Editing a minibinder against a thioesterase domain-containing protein

The target is a thioesterase domain-containing protein from Oceanospirillales.

Target sequence: MQERISSREWLERTRTSGDVDAILALVPYAQRIGVSAMIEPQGRLYRLAPQQDNIGNVLLPALHGGVVAAFMETAASLELMLVARAVRLPKVIDFSIDYLRTANLVPTLARCTVLREGRRMANVQVCAWQDDATKPIAMARLHLLLAEPPDVDSDAIASHA

Starting binder: MLTVHIRRWYTNLELLDLDEDEILERLAQSDPFGAGDKEGKTAAEVHREIDAFYASFGDYIGYEATVTE

Folding the sequences together gives this model.
């Protein structure tokens, strides 16, 4: 892979163009489990496609709880990258989840709320649901370590590829 | 109906140098804690499954779990 521009410059171009697929490419695992995102007037809407490889209980069927959790964690990380402060994927410090309802083999949606964004840390809440946003299948809270402020050239994402 | 609350964290900052995508993949492949996976199980059975799952991560991940009626 040839490196032609800095990771910060690449990321700013990607945010400006709204090319969500390019941001998702930074997390290949997310694409494997079927994560996508749409930009809406009220913010990003994250979607987990109903893939059979993600089934945990074949009898219902129901999705693996781990896939739901990974989807929500990925959504929080992508949210912070798309809000234009992170120059690389944020590091998750801790993750809390309440599994509330069965996740059926249908599309799963999630929306993030950035509860606090400081210079080094962010606190993000994620709500996931399937057919009714007032009846979440899971709720999560994350603390994430942000990239350092850009007062020195730091190209961590692209420079290690 | 059981509800499950899990909090997890990386136990060592040096482990944050691991490929986070690889860690997420491992978490997703084996996590049996979706609400549907708990049909007909007691809270103790579910908690044992949670404990067994996180044991597979060794020292990478700390966790706390609460399973309630």

All structures and binding outcomes here are computed predictions, and none has been tested by experiment.

Is the binder variant Glu20Gly + Phe33Met predicted to bind more poorly than the starting template? No, binding is comparable, and the template stays. Gly20 gives up the glutamate's contact with target Lys91, while Met33 lies against target Tyr99 as the phenylalanine did, suggesting that another hydrophobic side chain can serve there.

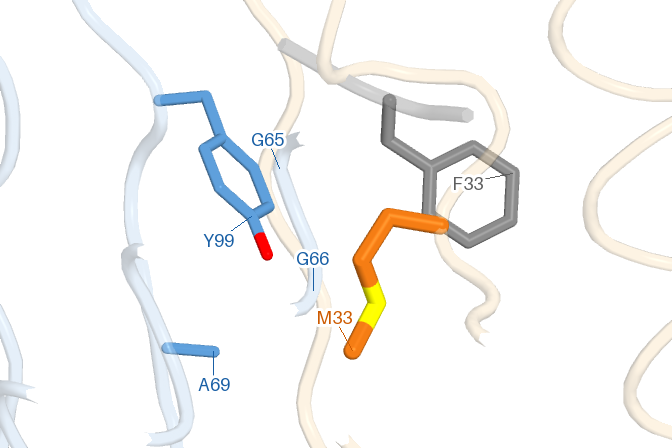
Phe33Met near target Gly65, Gly66 and Tyr99, with the old side chain gray, the new one orange and target residues blue. In every panel, a dashed line is a polar contact in that particular model; the description keeps to bonds found in a majority of the models.

How does Asp21Tyr + Ala28Gln rate in prediction: better, worse or equivalent? Equivalent, so it is not kept. In the binder's second helix, Tyr21 rests on target Val27 and Tyr29, which the aspartate only grazed. Gln28 keeps target Val67 and adds a backbone hydrogen bond to target His64, but leaves Tyr29, and binder Leu24 loses target Glu73. Gains and losses may cancel.

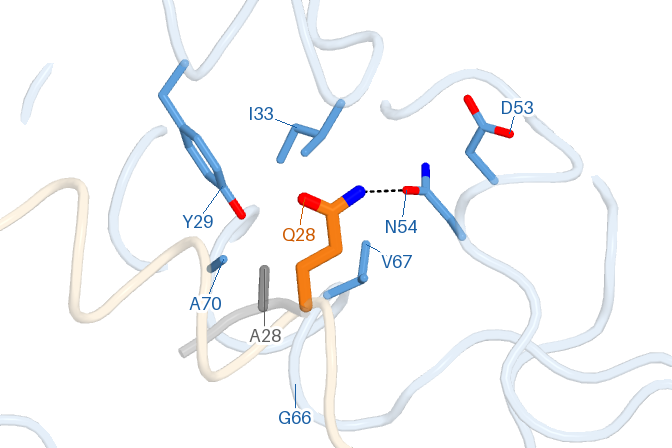
Ala28Gln with target Tyr29, Gly66, Val67 and Ala70.

Does Val4Ile + Ile6Tyr + Trp9Lys + Asp21Met lose predicted affinity? Yes, a great deal. In the template, binder Val4 and Ile6 pair backbones with target Tyr99 and Ile97, and binder Trp9 leans on target Asp94. Bulkier side chains might disturb this strand pairing, but the variant cannot be placed reliably, so the cause is uncertain.

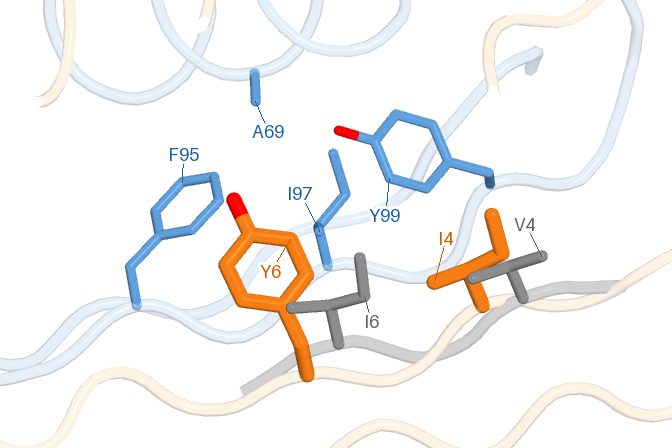
Ile6Tyr and Val4Ile, laid onto the template's pose, beside target Phe95, Ile97 and Tyr99.

Is it true that Arg8Ile is expected to bind more poorly than the template? Yes, it is. Binder Arg8 forms a salt bridge with target Glu73 and meets target Phe95 through packing and backbone hydrogen bonding. The variant's position is uncertain, but isoleucine has neither the charge nor the reach for that bridge.

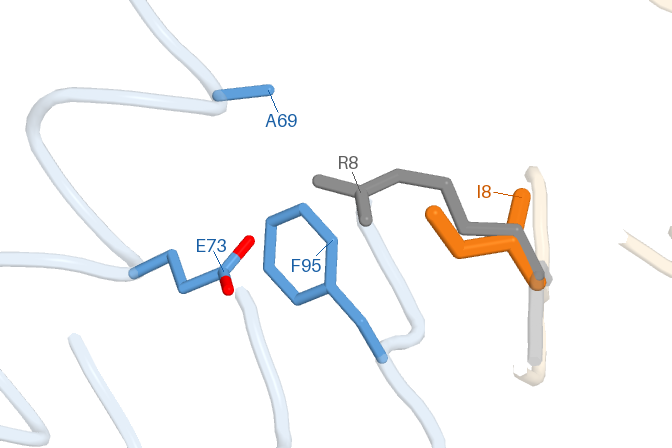
Arg8Ile with target Ala69, Glu73 and Phe95.

Is Glu20Gln modeled as a better, worse or equivalent binder? Better, and it becomes the template. Glutamine touches target Lys91 as glutamate did, and binder Asp17 gains a salt bridge to that lysine. Removing a competing negative charge may free the lysine to pair with Asp17, though the earlier variant containing Gly20, also neutral but lacking the contact, showed no gain.

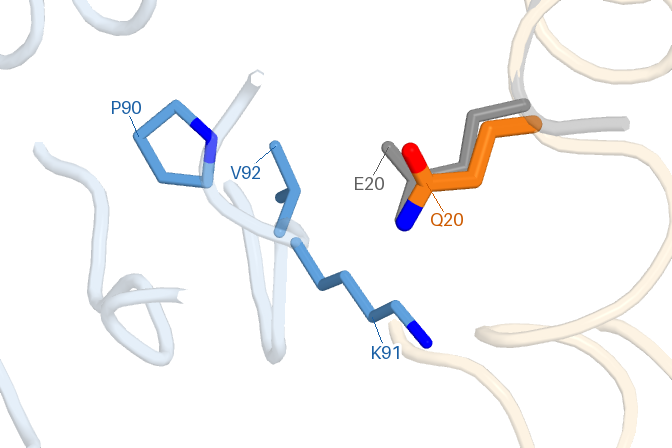
Glu20Gln with target Pro90, Lys91 and Val92.

Does Arg7His + Ala35Thr + Tyr54Phe + Tyr60Leu lose computed affinity? No, it gains, and all these edits carry forward. His7 trades the arginine's salt bridge with target Asp94 for a hydrogen bond and packing, still touching target Ser96. Thr35 reaches further than alanine, contacting target Tyr99 and Arg101 and hydrogen bonding to the latter's backbone. Binder Asp17 loses its salt bridge. Binder positions 54 and 60 have no lasting target contact, so His7 and Thr35 are likelier contributors, though neither is tested alone.

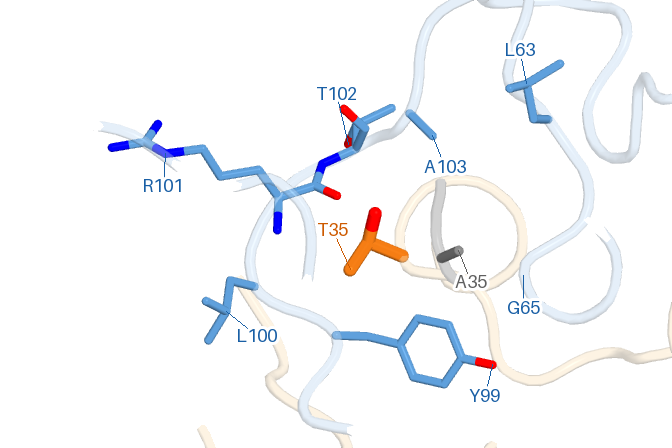
Ala35Thr with target Tyr99, Arg101 and Thr102.

Should we expect Ile6Val + Asp17Pro + Leu24Met + Gly36Asn to bind more poorly than this template? Yes, predicted binding is weaker. Val6 keeps its backbone bond to target Ile97 but no longer packs there, and Pro17 loses a faint contact with target Lys91. Met24 retains the leucine's partners, while Asn36 adds hydrogen bonds to target Arg101 and Thr102. Lost packing, or a proline straining the binder's first helix, may outweigh those additions.

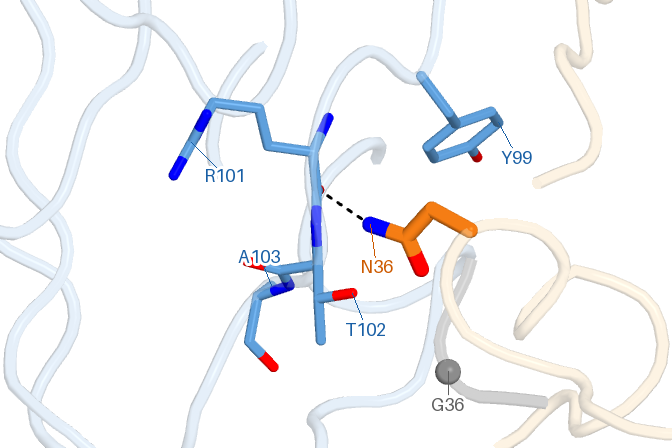
Gly36Asn, with the old binder laid onto the new pose, near target Arg101 and Thr102.

Better, worse or equivalent: what is the prediction for Arg8Tyr? Worse. Tyrosine preserves the contacts with target Phe95, and binder Phe33 picks up target Gly65, but the salt bridge to target Glu73 becomes a hydrogen bond. A neutral hydroxyl appears to be a poorer partner for that carboxylate than a positive charge.

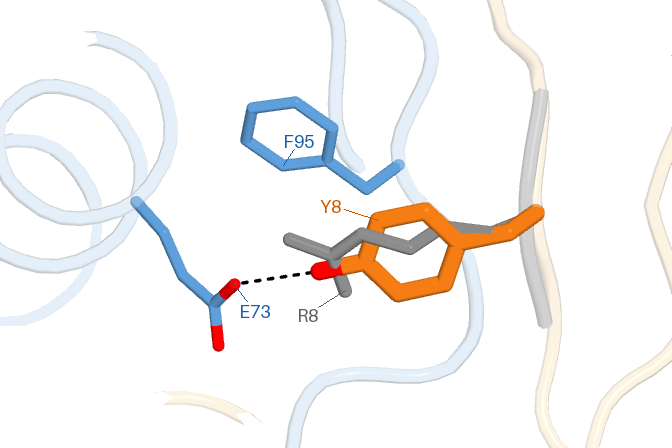
Arg8Tyr with target Glu73 and Phe95.

Does Val4Asn + Arg8Tyr + Gln20Phe + Leu24His lose modeled affinity? Yes, by a wide margin. Tyr8 makes no bond to target Glu73, although His24 now hydrogen bonds to it. Phe20 touches target Glu73 and Val92 but forfeits the glutamine's contact with target Lys91 and its hydrogen bond to the Val92 backbone. Asn4 keeps the valine's contacts, and binder Leu16 and Asp17 engage Lys91. Crowding Glu73 without arginine's countercharge may be part of the cost.

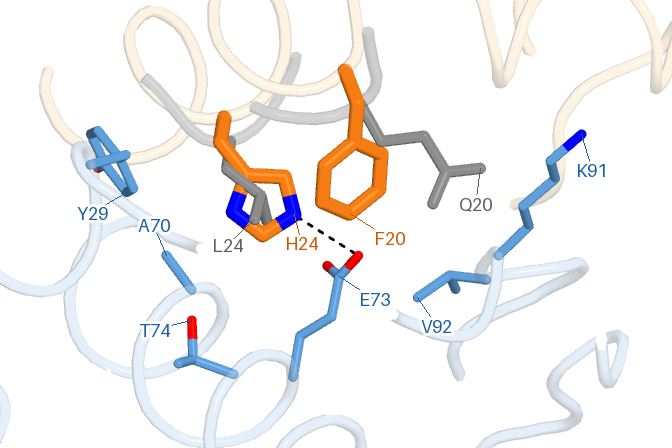
Leu24His and Gln20Phe with target Tyr29, Glu73, Lys91 and Val92.

Is Gln29Ala predicted to bind more poorly than the template? No, about equally, and it is not adopted. Binder Gln29 only brushes target His64, so shortening it probably sacrifices little. Binder Asp31 gains a hydrogen bond to that histidine without evident benefit.

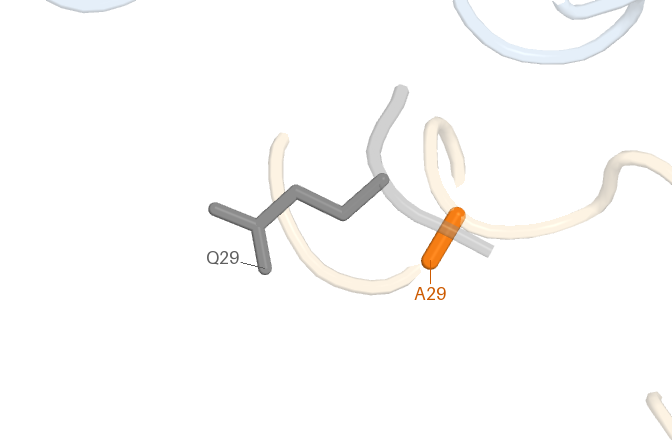
Gln29Ala, with no target residue near enough to draw.

Does Ser30Ala + Pro32Ile come out better, worse or equivalent in prediction? Better, and both edits join the template. Ala30 forms a backbone-to-backbone hydrogen bond with target Gly66, where serine had no stable contact. Binder position 32 has none before or after. Since the new bond involves no side chain, the edits may let the loop settle differently, but their shares cannot be separated.

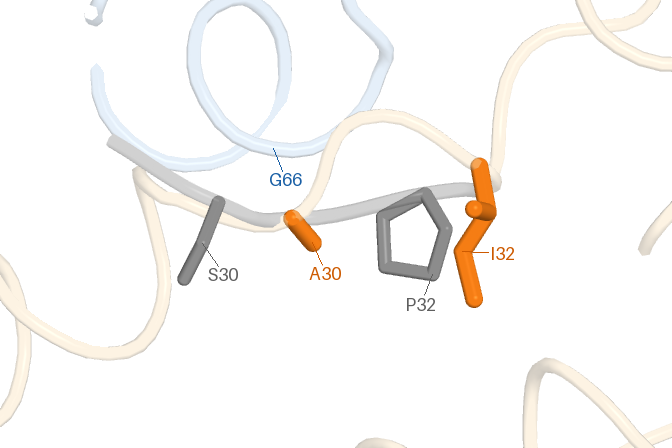
Ser30Ala and Pro32Ile with target Gly66.

Does Leu16Pro + Leu27Phe lose expected affinity? Yes, it does. Pro16 abandons the leucine's hydrophobic contact with target Ile93 and may distort its helix, while the larger Phe27 only skims target Gly66 and Val67. Binder Asp21 also leaves target Tyr29. New contacts from binder Leu13 to target Ile93, and from binder Leu15 to target Lys91, apparently fail to compensate.

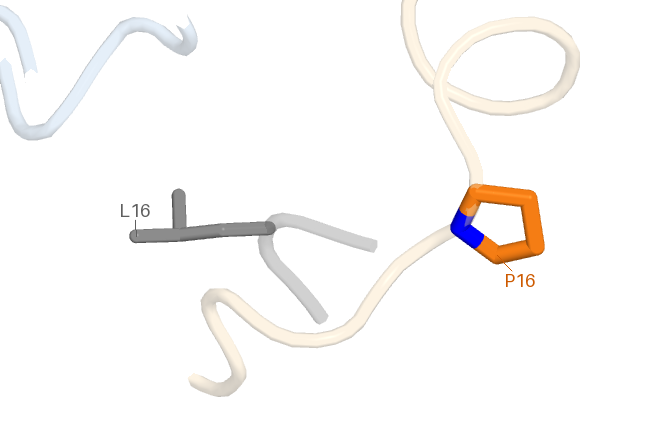
Leu16Pro, with the old binder laid onto the new pose and no target residue near enough to draw.

Is it true that Arg8Tyr, made on the current template, binds more poorly in the model? Yes, far more poorly. Again a hydrogen bond replaces the salt bridge to target Glu73 while the contacts with target Phe95 persist. This time binder Gln20 also stops packing against target Lys91 and Val92, and binder Asp21 against target Tyr29, suggesting that the arginine helps seat the second helix.

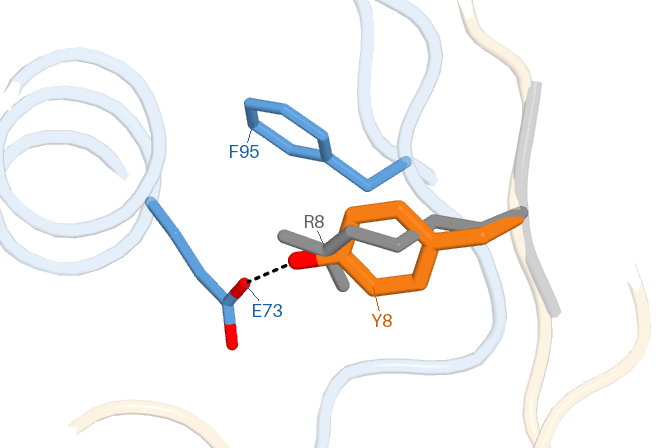
Arg8Tyr beside target Glu73 and Phe95.

Is His7Arg + Leu27Gln + Phe33Gln + Thr35Val computed to be better, worse or equivalent? Much worse. Polar Gln33 loses the ring's contacts with target Gly65 and Tyr99, binder Ala30 loses its bond to target Gly66, and binder Gln20 its packing with target Val92. These losses plausibly dominate, even though Arg7 restores the salt bridge to target Asp94, Gln27 reaches target Ala69, and Val35 adds target Arg101 and Thr102.

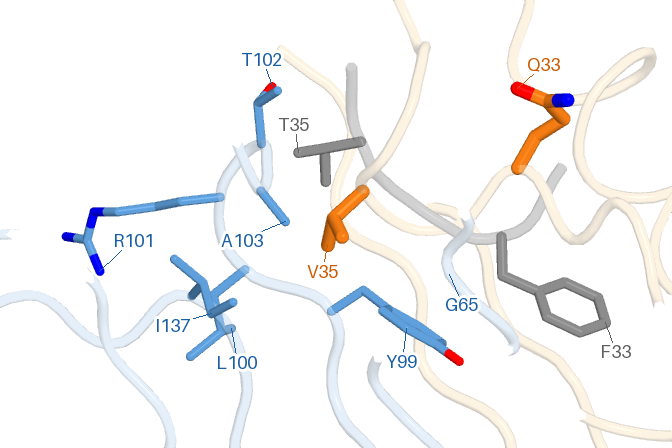
Thr35Val and Phe33Gln with target Gly65, Tyr99, Arg101 and Thr102.

Does Arg8Leu lose predicted affinity? Yes, heavily. Leucine holds the backbone bond and packing with target Phe95 but offers target Glu73 nothing, which again points to the missing charge. Binder Leu16 and Asp21 also part from target Ile93 and Tyr29, while binder Ala28 gains a backbone bond with target Val67.

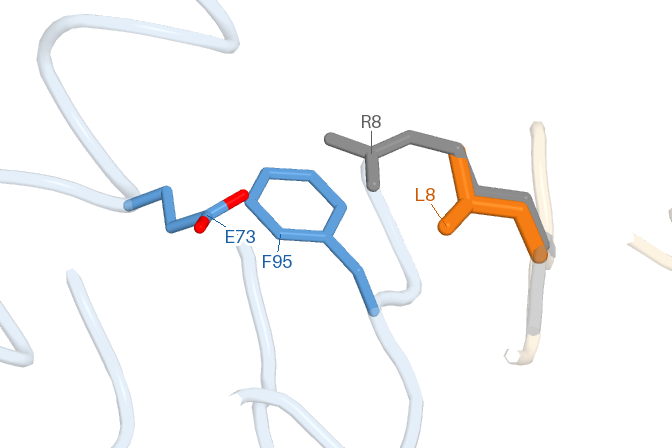
Arg8Leu with target Glu73 and Phe95.

Is Val4Gly + Arg8Ile + Leu24Ile + Gly34Leu expected to bind more poorly than the template? Yes, much more poorly. Gly4 and Ile8 keep their backbone bonds but shed the packing against target Tyr99 and Phe95. The bridge to target Glu73 disappears, as does binder Leu16's contact with target Ile93. Ile24 keeps the leucine's partners, and binder Leu34, Thr3 and Phe33 gain target His64, Leu100 and Gly66, respectively. Strand pairing seems to need side-chain support, though no single edit can be blamed.

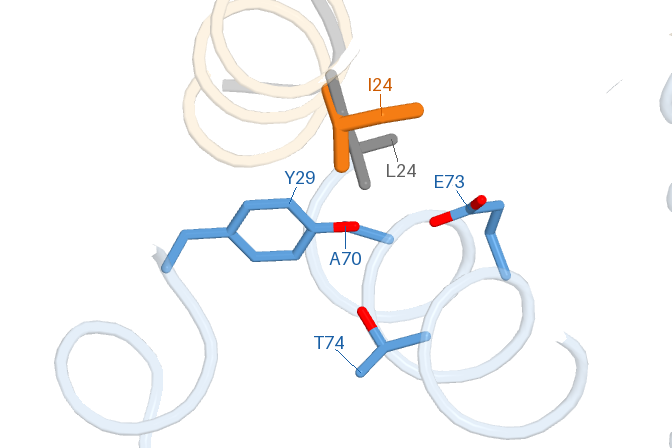
Leu24Ile with target Tyr29, Ala70, Glu73 and Thr74.

The best design overall carries Arg7His + Glu20Gln + Ser30Ala + Pro32Ile + Ala35Thr + Tyr54Phe + Tyr60Leu. It is predicted to bind far better than the start, with a confidently modeled interface.

Final binder: MLTVHIHRWYTNLELLDLDQDEILERLAQADIFGTGDKEGKTAAEVHREIDAFFASFGDLIGYEATVTE

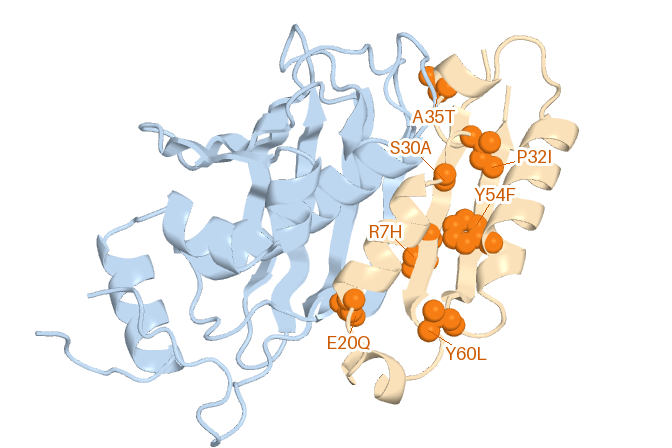
The final complex, with the target pale blue, the binder pale orange and side chains that differ from the start as orange spheres.

What does this target want from a binder? The predictions favor a strand, binder residues 4 to 10, that pairs its backbone with the target strand from Ile93 to Tyr99. The clearest preference is arginine at binder position 8, whose charge meets target Glu73 while it packs against target Phe95. Binder Val4 covers target Tyr99, and polar binder His5 and His7 hydrogen bond to target Asp98 and Asp94.

Beyond the strand, they favor neutral, polar glutamine at binder position 20, beside target Lys91 and Val92. Less certainly, since the evidence comes from combined edits, they favor hydrophobic binder residues: Leu16 on target Ile93, Leu24 among target Tyr29, Ala70 and Glu73, and Phe33, or perhaps methionine, on target Tyr99. The favored binder loop carries Ala30, Ile32 and Thr35 and reaches target Gly66 with its backbone. The predictions argue against replacing binder Arg8 with an uncharged residue and, more tentatively, against prolines in the first helix or a polar residue at binder position 33.